Scientist: The target is an S1 RNA-binding domain-containing protein from Nannocystis: MSEDTSLSVARADLIGERVLARVTRVEHYGLYLRHEDIAILVLIPDVSLEPIDLRARYRVGDEVEVRIVRYVAEHGLFKGSLVA

The starting nanobody, numbered sequentially, is: QVQLVESGGGSVQAGGSLRLSCAASGKTSRIKLFGWFRQAPGKEREGVAALLKSNGFAYYADSVKGRFTVSLDNAKNTVYLQMNSLKPEDTALYYCAAFPRSSSSSDDGDDQDYWGQGTQVTVSA

Colleague: All structures and mutation effects here are computed predictions, not measurements.

Scientist: Would the nanobody hold on more firmly with Asp111→Tyr/Asp113→Thr in CDR3?

Colleague: No, less firmly, by prediction. Asp111's backbone hydrogen-bonds to target Arg70, and Asp113 forms salt bridges with target Arg70 and Lys79. Removing two negative charges beside this basic patch may be costly.

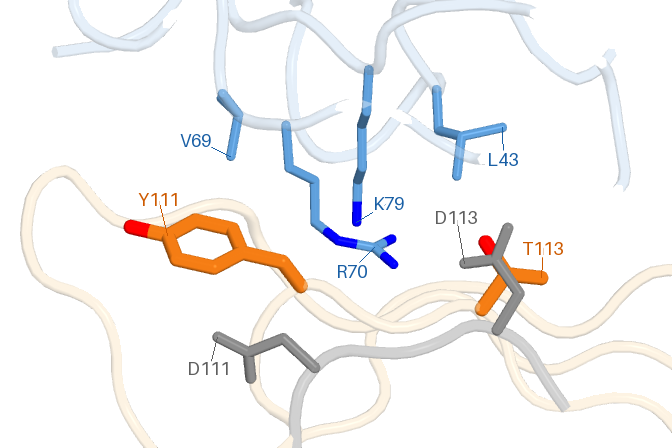
Asp111→Tyr/Asp113→Thr near target Arg70 and Lys79, with old side chains gray, new ones orange and target residues blue. Dashes in these pictures mark polar contacts in a single prediction; some don't hold up in repeat predictions, and the text doesn't count them.

Scientist: Is Tyr59→Arg/Ser103→Asn likely to hurt?

Colleague: Yes, predicted binding weakens. Tyr59 in CDR2 rests against target His28 and Ile44, while Ser103 only grazes target Val69. Losing the ring is a plausible cause, though the candidate has no reliable pose to inspect.

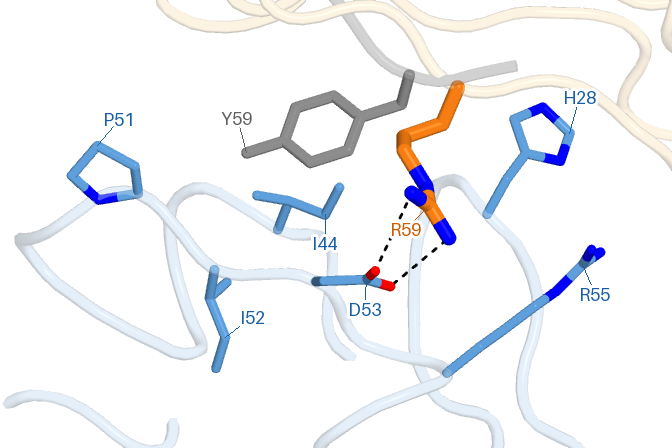
Tyr59→Arg near target His28, Ile44 and Arg55.

Scientist: What is your verdict on Leu52→Phe/Asp107→Pro/Asp111→Glu?

Colleague: Neither help nor hindrance, as modelled. Phe52 keeps leucine's contacts with target Ile44 and Pro45 and reaches Pro51. Glu111 adds a salt bridge to target Arg70, which Pro107 brushes. These extra contacts bring no net gain, so the starting design remains the incumbent.

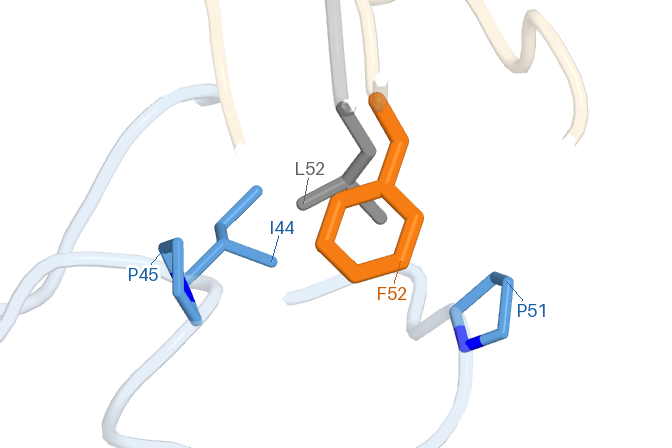
Leu52→Phe beside target Ile44, Pro45 and Pro51.

Scientist: Does Leu33→Ile/Ser102→Thr/Asp107→Ile retain less affinity than the incumbent?

Colleague: Yes, less is predicted. Leu33 in CDR1 lies against target Leu43 and Pro45, Ser102 hydrogen-bonds to target Asp46, and Asp107 has no steady partner. Isoleucine and threonine branch close to the backbone, which may fit these contacts poorly.

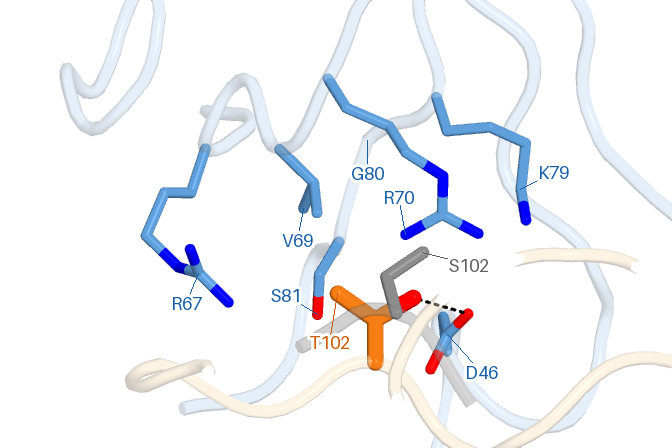
Ser102→Thr near target Asp46, Val69 and Lys79.

Scientist: Does Leu33→Gly/Arg101→Phe leave affinity intact?

Colleague: No, predicted affinity drops. Glycine removes Leu33's hydrophobic side chain, and phenylalanine cannot reproduce Arg101's hydrogen bond to the backbone of target Pro45. Either loss could matter.

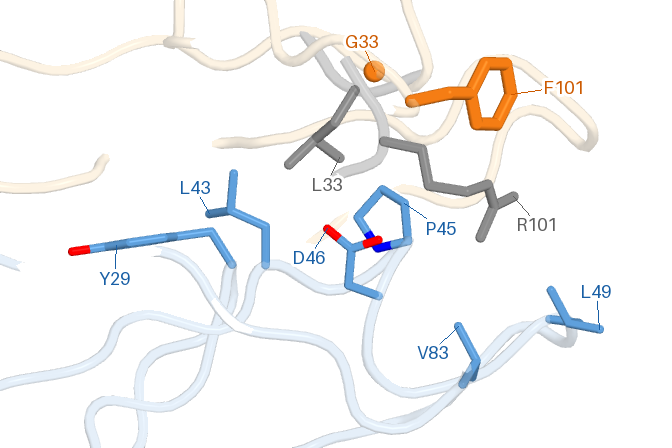
Leu33→Gly/Arg101→Phe laid onto the earlier design's pose, near target Leu43 and Pro45.

Scientist: Would Phe57→Arg/Arg101→Tyr/Gln112→Glu tighten the grip?

Colleague: No, it is expected to loosen. In the incumbent, Phe57 sits against target Pro51 and Gln112 skims target Arg70. Another ring displaces Arg101's hydrogen-bonding group, making that position a suspect.

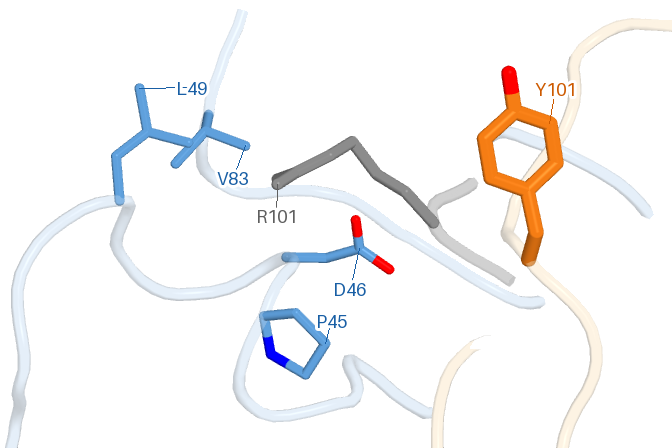
Arg101→Tyr near target Pro45, Asp46 and Leu49.

Scientist: Is Asp107→Gly/Asp108→Ser/Gln112→Tyr likely to harm the interaction?

Colleague: No, it stays about the same in the prediction. Positions 107 and 108 have no steady contacts before or after, and Tyr112 only grazes target Arg70, as glutamine does. The incumbent stands.

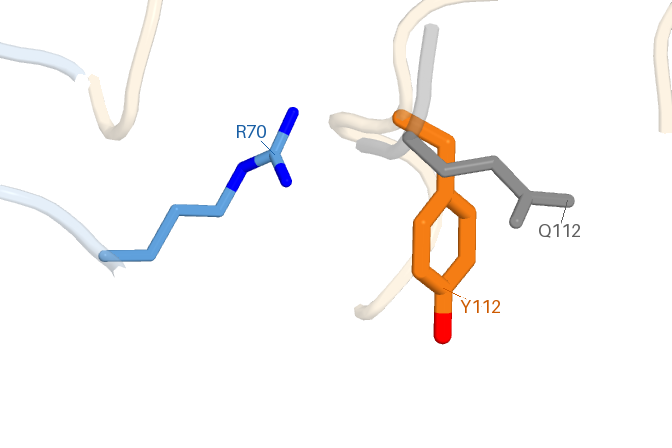
Gln112→Tyr beside target Arg70.

Scientist: Is Asn55→Ser/Ser102→Tyr a help, a hindrance or neither?

Colleague: A predicted help, and the new incumbent. Tyr102 gives up serine's side-chain hydrogen bond to target Asp46 but keeps the backbone one and the Val69 contact. It also leans on and hydrogen-bonds to target Lys79. The binder's Leu52 now reaches target Pro51, which position 55 still only brushes. The larger residue at 102 seems the likelier contributor, but it isn't isolated.

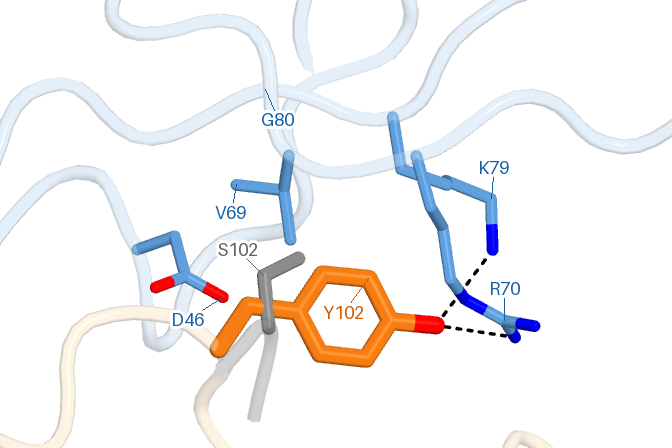
Ser102→Tyr among target Asp46, Val69 and Lys79.

Scientist: Does Tyr59→Trp/Phe99→Gly retain less affinity?

Colleague: Yes, far less is predicted. The incumbent's Tyr59 contacts target His28, Ile44 and Ile52, hydrogen-bonding to Ile52's backbone. Tryptophan is bulkier and lacks the hydroxyl, while glycine strips away the Phe99 ring that covers target Leu43.

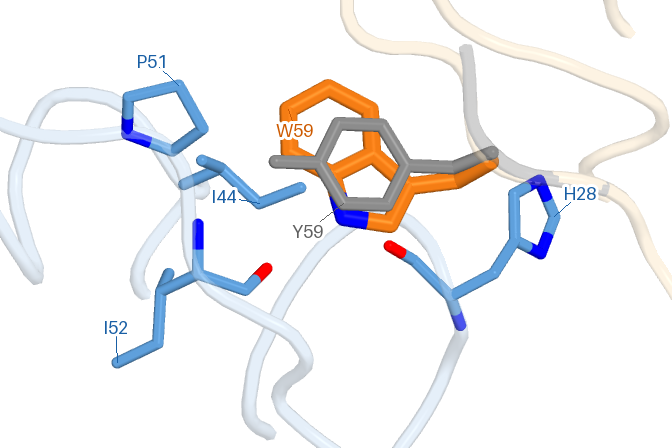
Tyr59→Trp laid onto the earlier design's pose, near target His28, Ile44 and Ile52.

Scientist: Is affinity preserved with Leu33→Thr/Leu52→Ile?

Colleague: No, computed affinity falls sharply. Leu33 meets target Pro45, and Leu52 meets target Ile44 and Pro51. Threonine is shorter and more polar, and isoleucine shifts the branch point, so the fit to this hydrophobic surface may suffer.

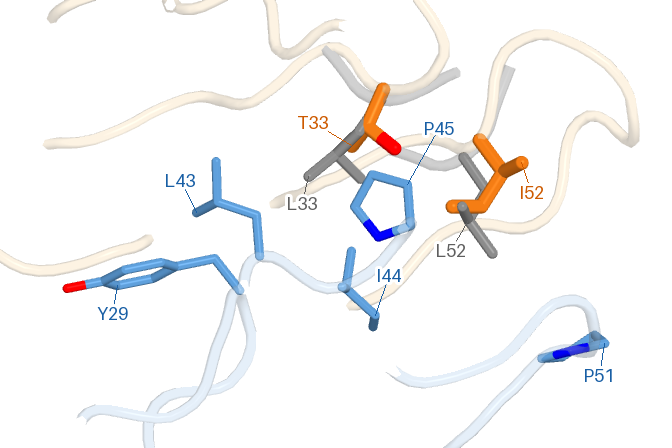
Leu33→Thr/Leu52→Ile near target Ile44, Pro45 and Pro51.

Scientist: Would Tyr59→Asn/Tyr102→Phe/Asp113→Pro give a firmer hold?

Colleague: No, a much weaker one is predicted. The binder loses Tyr59's ring, along with Tyr102's hydrogen bond and Asp113's salt bridge to target Lys79. With no dependable pose, these effects cannot be separated.

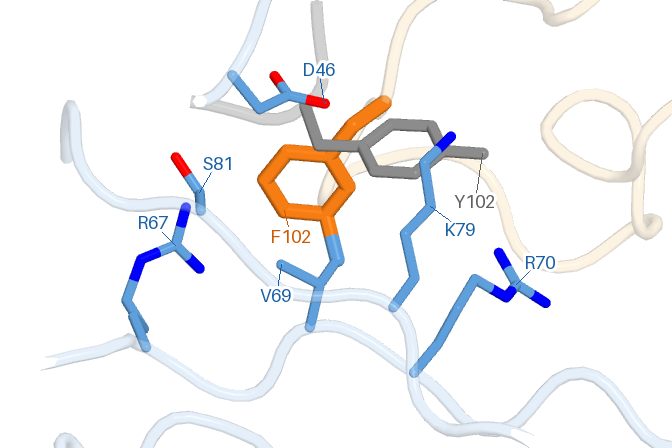
Tyr102→Phe near target Asp46, Val69 and Lys79.

Scientist: Is Leu52→Met/Phe57→Trp/Phe99→Met likely to hurt?

Colleague: Yes, badly, according to the prediction. All three positions stay hydrophobic, but their shapes change against target Leu43, Ile44 and Pro51. Hydrophobicity alone seems insufficient there.

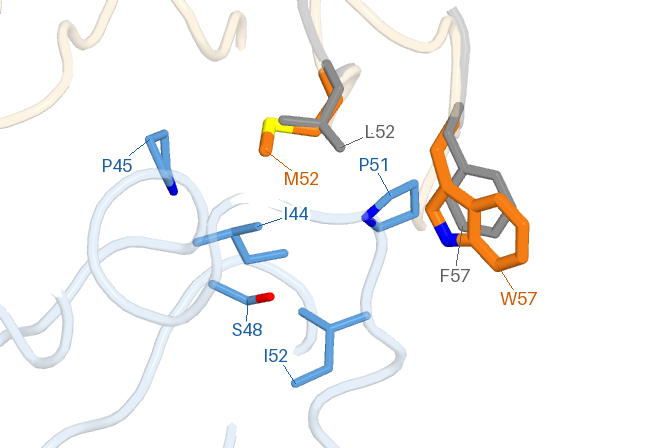
Leu52→Met/Phe57→Trp near target Ile44, Pro45 and Pro51.

Scientist: How do you judge Phe57→Arg/Tyr102→Phe/Gly109→Pro?

Colleague: It helps predicted binding and becomes the incumbent. Phe102 loses the hydrogen bond to target Lys79 but lies against Asp46, Val69, Lys79 and Gly80. Arg57 only skims target Pro51, Ile52 and Asp53. Pro109 has no steady contact, though it may stiffen CDR3, where Ser103 and Ser106 gain hydrogen bonds to target Arg67, and Asp108 gains one to target Arg70. Arg57 and Phe102 each appear in an earlier weaker candidate, so their companions there may be responsible.

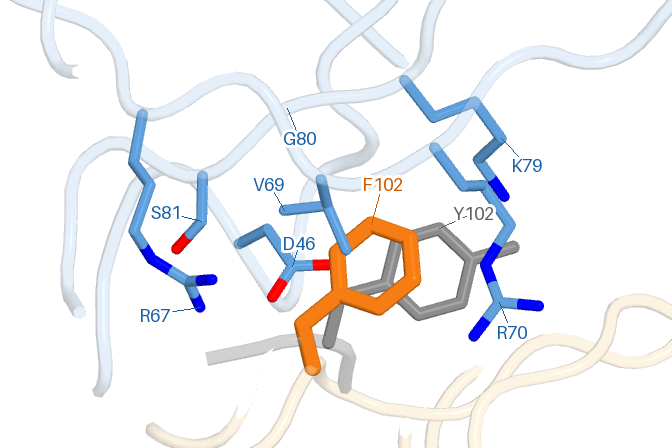
Tyr102→Phe among target Asp46, Val69, Lys79 and Gly80.

Scientist: Does Arg101→Tyr/Phe102→Thr retain less affinity than this incumbent?

Colleague: Yes, much less, as computed. Arg101 hydrogen-bonds to target Pro45's backbone and lies along Pro45 and Leu49. A ring probably cannot do both jobs, and threonine is likely too short to cover Phe102's surface.

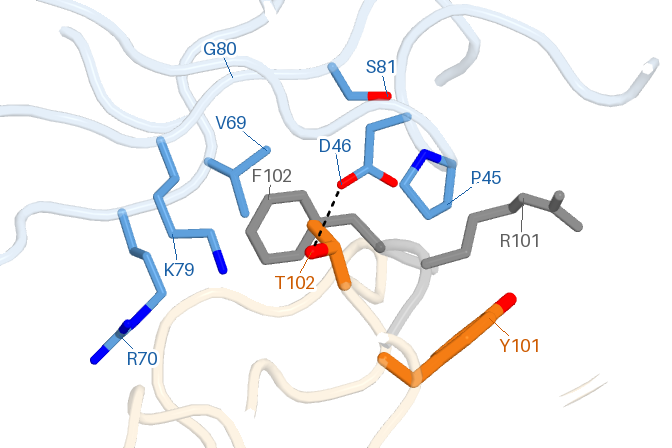
Arg101→Tyr/Phe102→Thr near target Pro45, Asp46 and Val69.

Scientist: Does Lys53→Thr/Phe102→Met leave affinity intact?

Colleague: Predicted affinity actually rises, and this becomes the incumbent. Flexible Met102 keeps the backbone hydrogen bond to target Asp46 and the packing against Asp46, Val69 and Lys79, but leaves Gly80. The binder's Asp113 loses some packing with target Lys79, and position 53 has no steady contact either way. The contacts don't explain the gain.

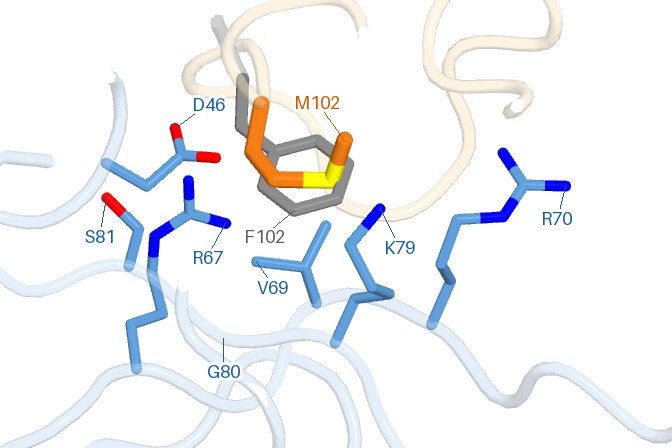
Phe102→Met among target Asp46, Val69 and Lys79.

Scientist: Would the binder hold more firmly with Leu33→Lys/Leu52→Tyr?

Colleague: No, far less firmly, by prediction. Both leucines touch target Pro45, and Leu52 also meets Ile44 and Pro51. A charge and a hydroxyl may be hard to bury there. Bulk at 52 is a less likely cause, since an earlier candidate tolerates phenylalanine.

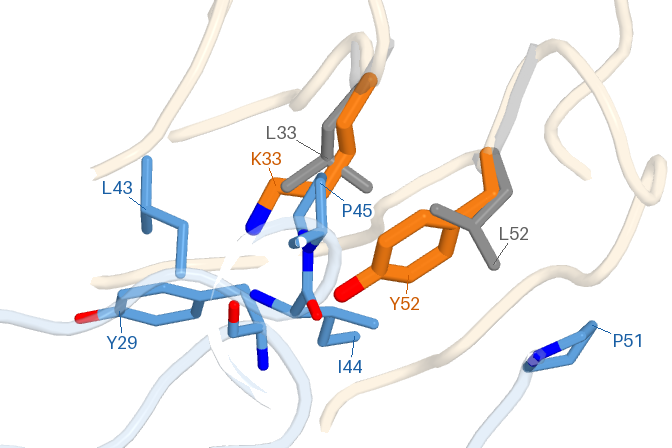
Leu33→Lys/Leu52→Tyr laid onto the earlier design's pose, near target Ile44, Pro45 and Pro51.

Scientist: Is Phe34→Met/Met102→Tyr likely to hurt?

Colleague: Yes, modelled binding weakens. Tyr102 keeps methionine's contacts and adds a hydrogen bond to target Lys79, so the contacts don't account for it. Position 34 has no steady target contact but might support CDR1's shape.

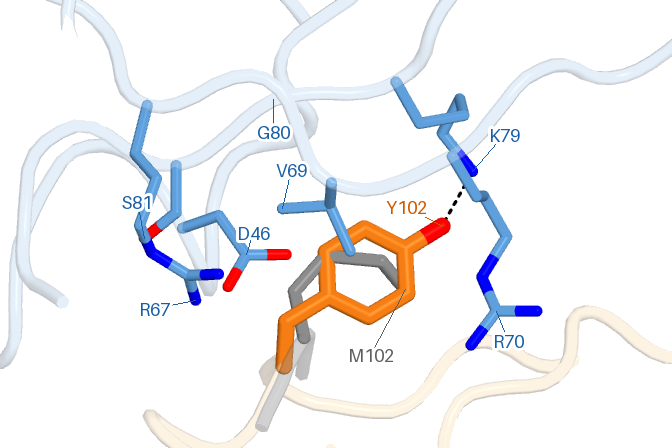
Met102→Tyr among target Asp46, Val69 and Lys79.

Scientist: Which design comes out best overall?

Colleague: The one carrying Lys53→Thr/Asn55→Ser/Phe57→Arg/Ser102→Met/Gly109→Pro, predicted to bind far better than the start, with a confidently modelled interface: QVQLVESGGGSVQAGGSLRLSCAASGKTSRIKLFGWFRQAPGKEREGVAALLTSSGRAYYADSVKGRFTVSLDNAKNTVYLQMNSLKPEDTALYYCAAFPRMSSSSDDPDDQDYWGQGTQVTVSA

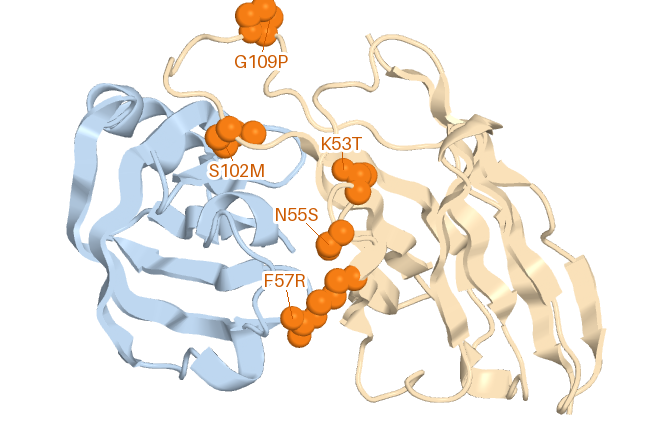
The final complex, with the target pale blue, the binder pale orange and side chains that differ from the start as orange spheres.

Scientist: What does this target want from a binder?

Colleague: The predictions favor well-fitted hydrophobic side chains over target Leu43, Ile44, Pro45 and Pro51, supplied by the binder's Leu33, Leu52 and Phe99. They favor Tyr59 and Arg101, each combining packing with a hydrogen bond to the target's backbone. Binder position 102 suits a large, mostly nonpolar side chain against target Val69 and Lys79, with methionine in the best design and the backbone bonded to target Asp46. Around these, the binder's Asp62 and Asp113 pair with target Arg55 and Lys79, and the CDR3 backbone hydrogen-bonds to target Arg67 and Arg70.

Avoid rings at binder position 101, threonine at 102, and replacing Leu33, Tyr59, Phe99 or Asp113. Every candidate doing so is predicted to bind more weakly, although each carries several mutations, so individual blame remains an inference.